# Substitutions in a minibinder against the spore protease YyaC

The starting design was a helical minibinder of 64 residues, modelled against the spore protease YyaC from Eubacteriales.

Target sequence: MTTRADYLFLSHFQEKFIFSKLTRAFYNEIPGSREPIFLCIGVDRSAGDCFGPLTGTLLRQMRVPNVIGTLDSPVHAKNIEEACSSLVQGSYVVAIDASLGNARDIGFLAVKRTPLYPGKAMGKNLPPVGDISVILNVNVGGIANYLFLQNASLHTVWSGADLVARSIATALYMKKKKASGMLDVL

Starting design: MDEKEIIRYIKEEYLEQILQDKDFTIDEKVDMLLHIVIQASIYSGSGKTIEEWRDVLRRRLEEN

Co-folded model of the target and the binder:
């Protein structure tokens, strides 16, 4: 269950000034004291469900370290248990995934202080993953969720992934420069 | 991208939204814009060093 206290960010990916606002959300929320891991969940064969691995691929291209789940090595329902078991304890985990919802929610990007529950659709009771979650609503949900993920707009998915990757990479760069300034004083 | 193209892109896509932010300090805003330039410079031949770009971006922010 998500409460209003769990939302760190909620906006449509085409909203004006979204890059600055999303960068601020990541900059404030990702701690400087813990190394972040970006867990990007999805598959490379579905326009909607590739949001996670596409974001991961873009993050790696921007030289963000500790990215798990890319288009060439995706993390999905069949391997997510293994991927989660390999996470370094104490790491700050940012879980990135697509979602389905109401038609009015299509294109909305959320950053939430709630984890994802991997394996739930397969009847597994795995521990929740993610200190925060990044979710793009890519299509309506319903009885035919597979088809709705498959038929999601590539423009929405690509634009959202690019925005998220750029915002994360920029926030991490800013945190690194601030930390370097403190070291220069010593 | 050359220097003029990078500046035009930053001006059209990023500058207004960064200027409108009331919470980041000017140094933080310089770092935001600089990261954008660094990503563009990796894939283009602007010819400027990172510190030269820092100076360019600070001047642009301070003009507003």
């Amino acid at each position: 269950m998500t409460t209003r206290a769990d939302y760190l960010f909620l906006s449509h990916f085409q909203e004006k000034f979204i890059f600055s606002k999303l960068t601020r959300a990541f900059y404030n929320e990702i701690p400087g004291s813990r190394e972040p891991i970006f867990l990007c969940i999805g598959v490379d064969r579905s326009a909607g469900d590739c949001f996670g691995p596409l974001t991961g691929t873009l993050l790696r291209q921007m030289r963000v370290p500790n990215v798990i789940g890319t288009l060439d090595s995706p993390v999905h329902a069949k391997n997510i248990e293994e991927a989660c078991s390999s996470l370094v304890q104490g790491s700050y985990v940012v879980a990135i995934d697509a979602s389905l919802g109401n038609a009015r929610d299509i294109g909305f990007l959320a950053v939430k202080r709630t984890p994802l529950y991997p394996g739930k659709a397969m009847g597994k009771n795995l521990p929740p993953v993610g200190d925060i979650s990044v979710i793009l609503n890519v299509n309506v949900g319903g009885i035919a969720n597979y088809l709705f993920l498959q038929n999601a707009s590539l423009h929405t998915v690509w634009s959202g992934a690019d925005l998220v990757a750029r915002s994360i990479a920029t926030a991490l760069y800013m945190k690194k420069k601030k930390a370097s300034g403190m070291l220069d004083v010593l | 991208m050359d220097e003029k193209e990078i500046i035009r892109y930053i001006k059209e896509e990023y500058l207004e939204q960064i200027l409108q932010d009331k919470d980041f300090t000017i140094d933080e805003k310089v770092d935001m814009l600089l990261h954008i330039v660094i990503q563009a410079s990796i894939y283009s031949g602007s010819g400027k060093t990172i510190e030269e770009w820092r100076d360019v971006l600070r001047r642009r922010l301070e003009e507003n």

The binder's first helix lay along target F17, F19 and S20, and the following loop met target R24 and Y27. Its second helix ran across the target helix bearing T170, Y173, M174 and K177, reaching as far as target M62.

All structures and binding effects described here were computed, and none was measured. Each step was compared with the parent sequence, meaning the best design up to that point. Substitutions always refer to the binder.

## Step 1: M32->I

The M32->I variant was predicted to bind the target less tightly than the parent sequence. In the second helix, M32 had nestled among target S20, T23, T170 and M174. The variant could not be placed reliably, but a shorter, β-branched isoleucine may fill this space less well than flexible methionine. M32 was kept.

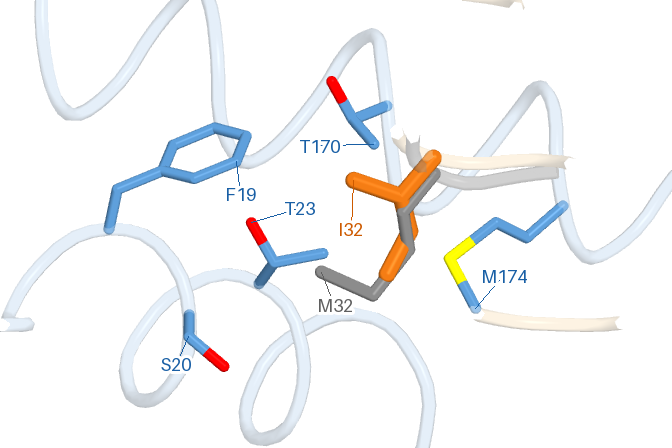
M32->I beside target S20, T23, T170 and M174, with the old side chain in gray, the new one in orange and target residues in blue. Here and below, any dashes link polar atoms that lie close in one sampled model; the text goes by what most predictions agree on, which may be fewer bonds.

## Step 2: E16->T + F24->Y

Given E16->T + F24->Y, the binder was predicted to bind far worse. E16 in the first helix had rested against target F17, and F24 in the loop against target R24, Y27 and M174. Threonine shortened one side chain, while tyrosine added a hydroxyl to the other. No dependable binding mode emerged, and neither substitution could be blamed alone. Both were dropped.

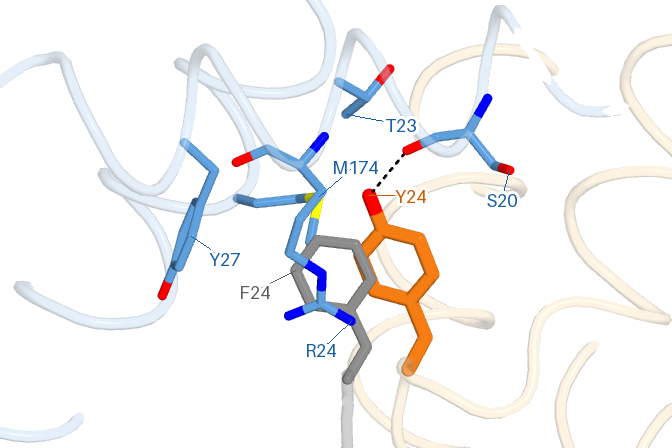
F24->Y near target R24, Y27 and M174.

## Step 3: F24->H

With F24->H, predicted affinity worsened sharply. Histidine retained a flat ring but made it smaller and more polar, and the variant's position on the target was uncertain. The surface formed by target Y27, M174 and the aliphatic part of R24 probably suited a nonpolar phenyl ring better, so F24 stayed.

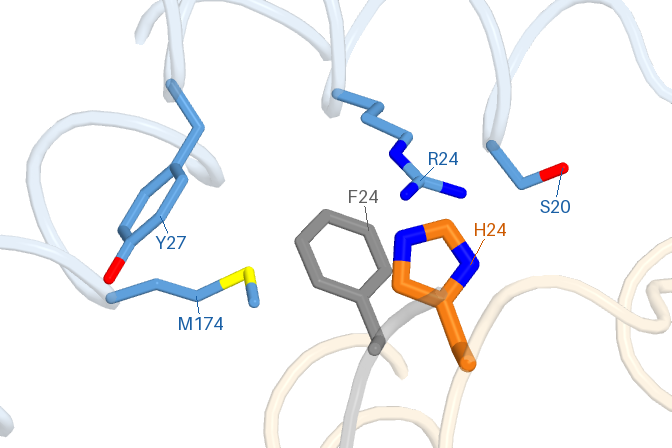
F24->H near target R24, Y27 and M174.

## Step 4: D21->N

The computed affinity conferred by D21->N trailed that of the parent sequence. Loop residue D21 had formed a salt bridge with target R24. Asparagine is similar in size but neutral, so the lost charge was the likely cause, although the new contacts could not be established. The aspartate was retained.

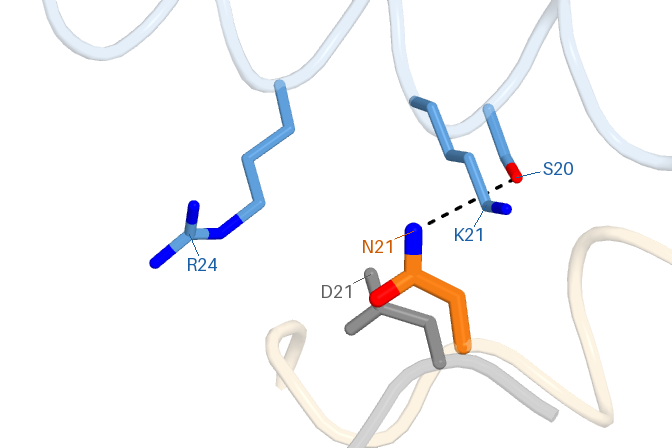
D21->N beside target S20, K21 and R24.

## Step 5: Q20->A

Q20->A was expected to leave binding about as it was. Alanine at this first-helix position still touched target F17, as glutamine had, suggesting that the amide added little. Elsewhere, binder E28 lost contact with target M174. The substitution was not carried forward.

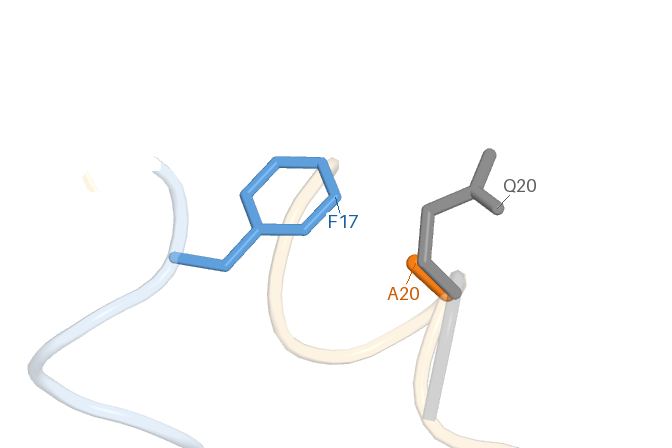
Q20->A next to target F17.

## Step 6: E16->Y + M32->Q

With E16->Y + M32->Q, the target was predicted to be held more weakly. Tyrosine introduced a bulky ring where E16 had met target F17. Glutamine roughly preserved the length of M32 but brought a polar amide to the site beside target T23 and M174. Either could have been unfavorable, and the modelled complex was too uncertain to separate them. Neither was kept.

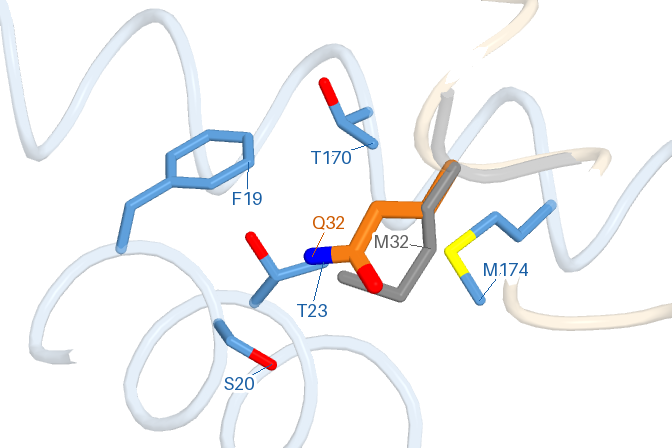
M32->Q among target S20, T23, T170 and M174.

## Step 7: I38->V

The I38->V variant was modelled as binding less tightly than the parent sequence. I38, in the second helix, had leaned on the ring of target Y173. Valine is one carbon shorter and may have covered less of that ring, though no reliable placement was available to confirm this. I38 remained.

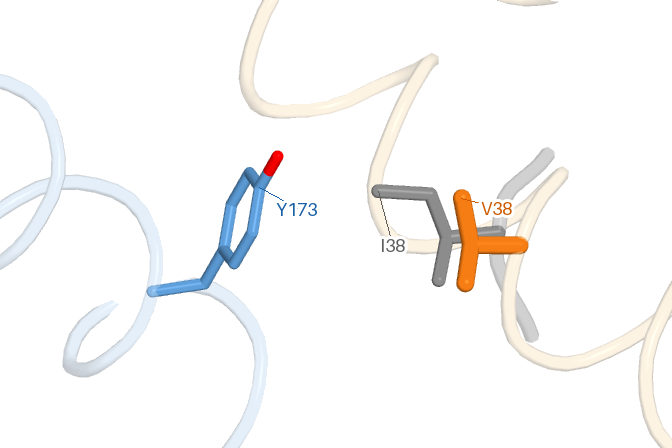
I38->V beside target Y173.

## Step 8: E28->I

A binder given E28->I was predicted to bind much worse. Early in the second helix, E28 had made a hydrogen bond to target Y27 and a salt bridge with target K178, while touching Y27 and M174. The variant found no convincing position. Isoleucine can make neither polar interaction, which plausibly explained the loss, and it was discarded.

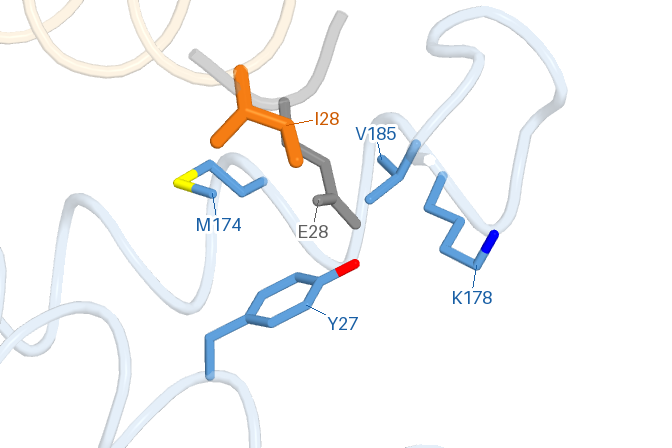
E28->I near target Y27, M174 and K178.

## Step 9: E16->D + Q17->K

For E16->D + Q17->K, computed affinity fell steeply. Both first-helix residues had contacted target F17, and Q17 had also lain against target F19 and S20, hydrogen bonding to their backbone. Lysine cannot reproduce an amide's pairing of donor and acceptor, while aspartate is shorter than glutamate and less suited to helices. The variant's placement was unresolved, as was each substitution's share of the effect. Both were dropped.

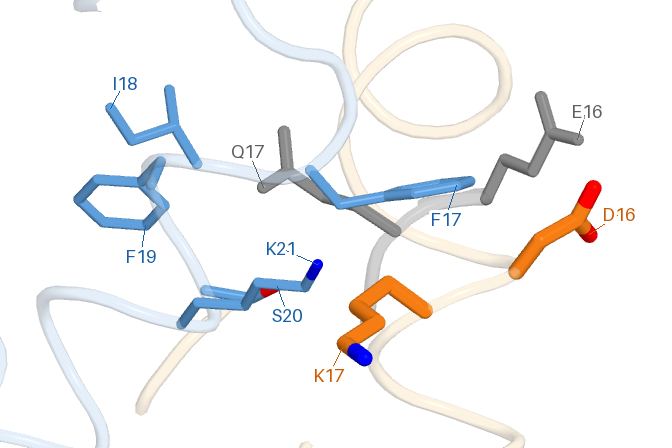
E16->D + Q17->K beside target F17, F19 and S20.

## Step 10: E28->V

The predicted affinity conferred by E28->V fell far short of that of the parent sequence. As with isoleucine, no trustworthy complex was obtained. The similar result with a smaller side chain suggested that both variants missed the carboxylate's bonds to target Y27 and K178, although β-branching may also have strained the helix. E28 was kept.

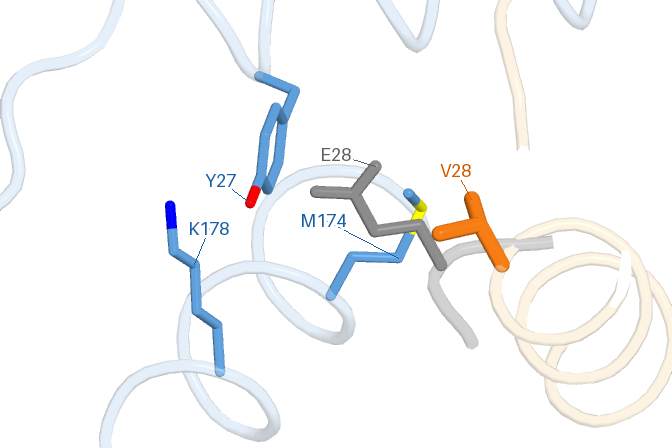
E28->V near target Y27, M174 and K178.

## Step 11: I42->G

I42->G was expected to improve binding greatly. In the loop after the second helix, I42 had only grazed target R63, and glycine made no lasting contact. However, neighboring binder Y43 gained a hydrogen bond to the backbone of target M62 and came to rest against R63, while binder E28 lost contact with target M174. Removing the side chain, or freeing the backbone, may have let Y43 settle onto the target. This variant became the parent sequence.

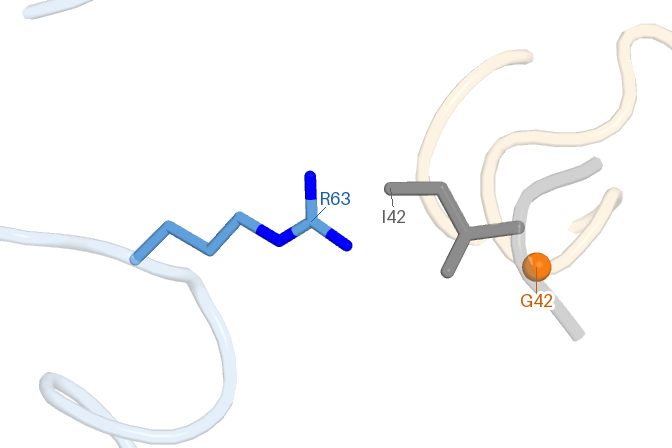
I42->G near target R63.

## Step 12: Q20->F

Adopting Q20->F was predicted to loosen the hold on the target. Unlike glutamine and alanine, phenylalanine did not stay in contact with target F17. Binder D21 lost its salt bridge with target R24 and gained a hydrogen bond to target S20. The backbone of binder D23 formed a hydrogen bond to R24, and binder E28 regained target M174. The large ring may have shifted the loop, with these gains failing to compensate. Q20 stayed.

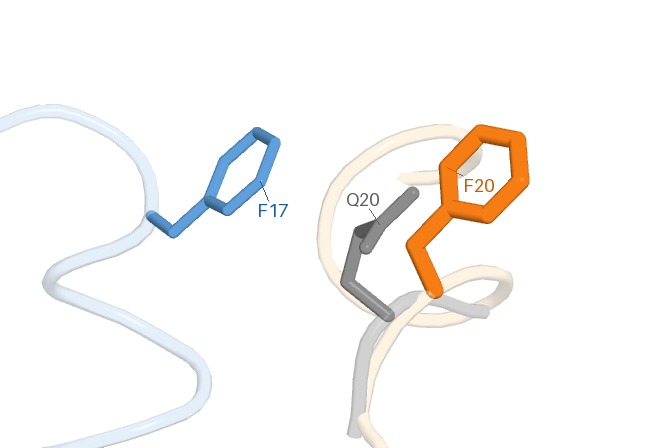
Q20->F near target F17.

## Step 13: L34->W

The L34->W variant was predicted to bind far less tightly than the parent sequence. In that design, L34 in the second helix had sat against target Y173, a turn away from binder I38. The much larger indole may have crowded this contact, but the variant could not be positioned with any certainty. It was set aside.

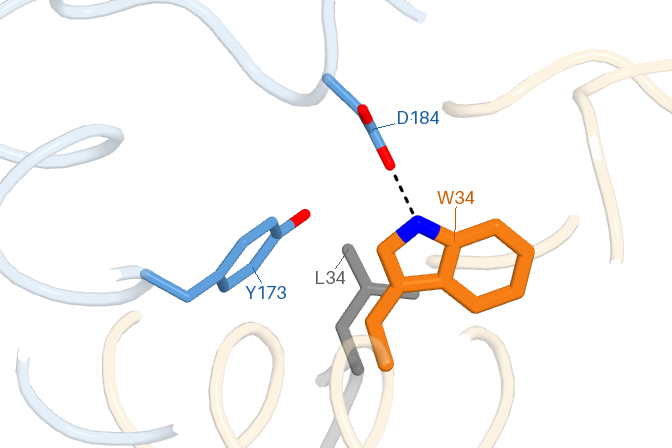
L34->W near target Y173 and D184.

## Step 14: Y9->N

Given Y9->N, the binder was predicted to bind far worse. Neither residue at this first-helix position contacted the target consistently. Even so, binder E16 lost contact with target F17, Q17 lost its side-on contact with target S20, and E28 lost its salt bridge with target K178. Binder Y14 gained target R166, and E28 regained target M174. The effect appeared indirect, perhaps because tyrosine supported the fold or asparagine weakened the helix. Y9 was retained.

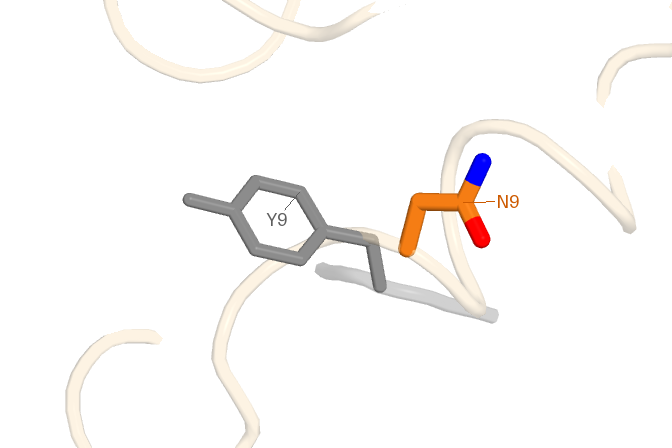
Y9->N, with the old binder overlaid on the new pose and no target residue close enough to be drawn.

## Step 15: Q39->M

With Q39->M, predicted affinity was roughly maintained. Methionine at this second-helix position preserved glutamine's contact with target M62 and also reached target R166, while binder M32 picked up contact with target S20. The extra contacts brought no clear benefit, suggesting that the site accepted either long, neutral side chain. The parent sequence was unchanged.

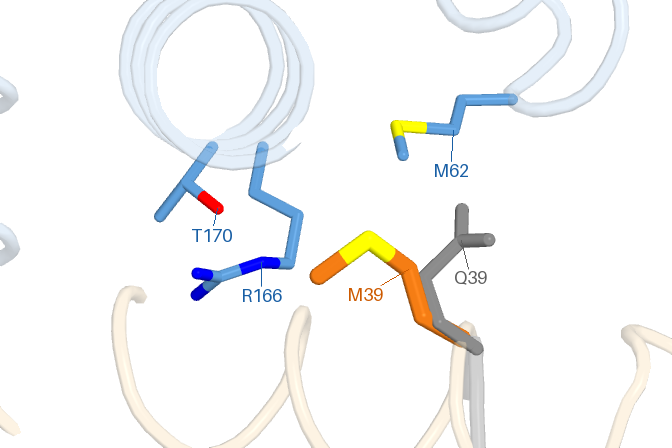
Q39->M beside target M62, R166 and T170.

## Step 16: D23->G

The computed affinity conferred by D23->G exceeded that of the parent sequence. Loop residue D23 had lain against target R24 and formed a salt bridge with it, whereas glycine only brushed R24. Binder D21, however, gained a hydrogen bond to target S20 and closer contact with both S20 and R24. A more flexible loop may have seated D21 well enough to outweigh the lost ion pair. D23->G was carried forward alongside I42->G.

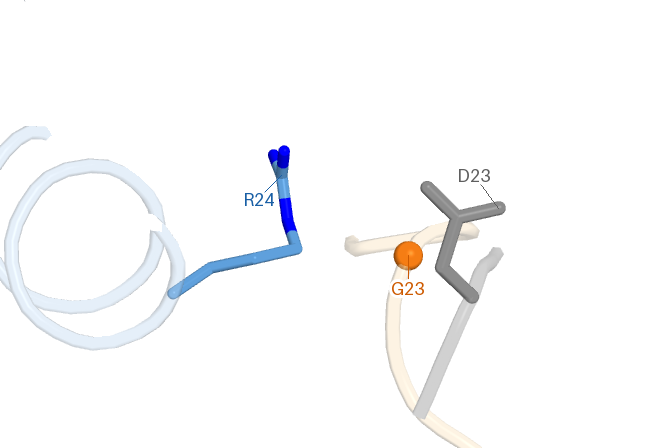
D23->G next to target R24.

## Step 17: I18->V + R54->Q

I18->V + R54->Q was expected to improve binding. In the first helix, valine touched target S20 only lightly, as isoleucine had. In the third helix, R54 had made no persistent contact in the parent sequence, and Q54 just reached target K177. R54 had been near K177 in the starting design, so relief of charge repulsion was possible. The contacts did not clearly explain the gain, however, and neither substitution was tested alone. Both were carried forward.

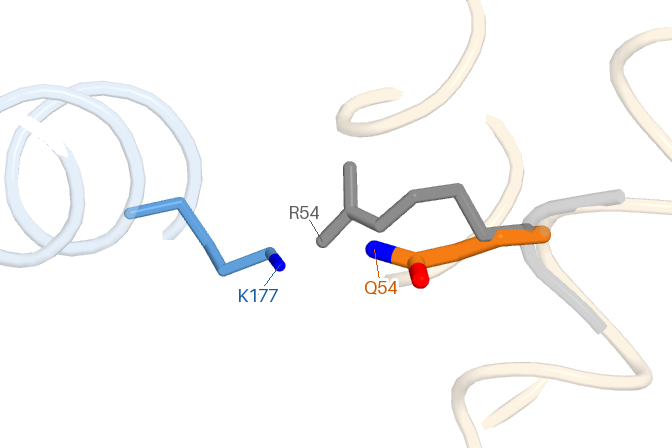
R54->Q near target K177.

## Step 18: F24->L

With F24->L, the target was predicted to be held far more weakly. In the parent sequence, F24 had spread across target T23, R24, Y27 and M174, whereas the leucine variant had no well-defined placement. Together with the histidine result, this suggested that neither hydrophobicity nor a ring sufficed alone, and that the site favored a broad, flat, nonpolar side chain. F24 was kept.

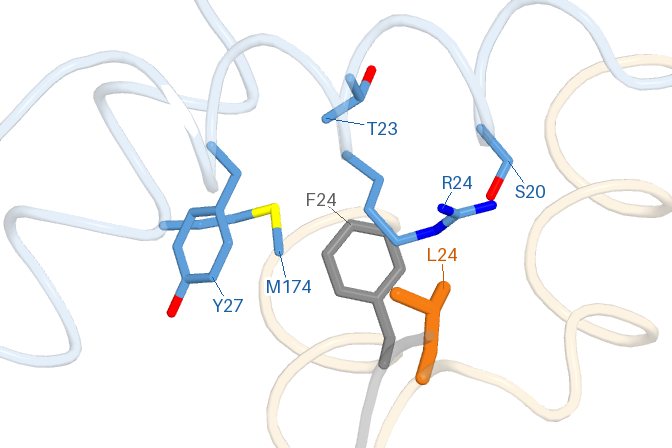
F24->L near target T23, R24, Y27 and M174, with the variant overlaid on the earlier design's pose.

## Final design

The best design combined I18->V + D23->G + I42->G + R54->Q. It was predicted to bind far better than the starting design, and its interface was modelled with confidence.

Final design: MDEKEIIRYIKEEYLEQVLQDKGFTIDEKVDMLLHIVIQASGYSGSGKTIEEWQDVLRRRLEEN

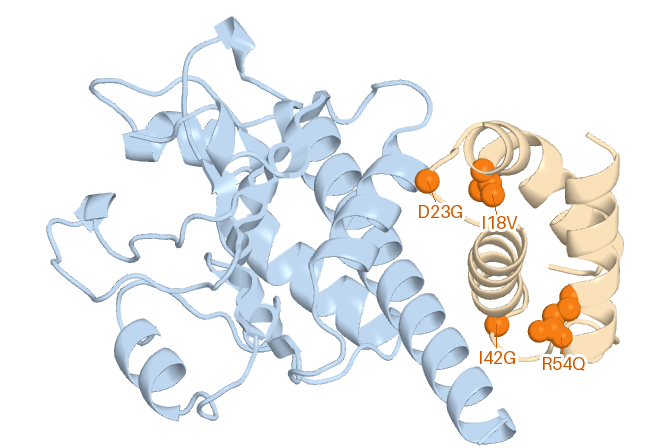
The final complex, with the target in pale blue, the binder in pale orange and side chains that differ from the start as orange spheres.

## What the predictions favored against YyaC

The predictions favored a closely fitted nonpolar center: binder F24 against target Y27 and M174, M32 between target T23, T170 and M174, and L34 and I38 against target Y173. Every variant that altered one of these residues lost predicted affinity.

Around that center, they favored carboxylates at binder position 21, facing target R24, and position 28, facing target Y27 and K178. Binder Q17 hydrogen bonded to the backbone of target F19 and S20, though it was changed only as part of a pair. Binder H35 bonded to target T170, and Y14 and I36 covered target F19, but these positions were not varied.

Glycine was favored at binder loop positions 23 and 42, apparently because it let D21 and Y43 engage the target more fully. Position 20 tolerated glutamine or alanine, and position 39 glutamine or methionine. V18 and Q54 were supported only together.

The predictions argued against bulky aromatics at binder positions 20 and 34, removing the charge at 21 or 28, shrinking 24 or 38, and placing isoleucine at 32. They also disfavored asparagine in place of Y9, even though that residue lay outside the interface.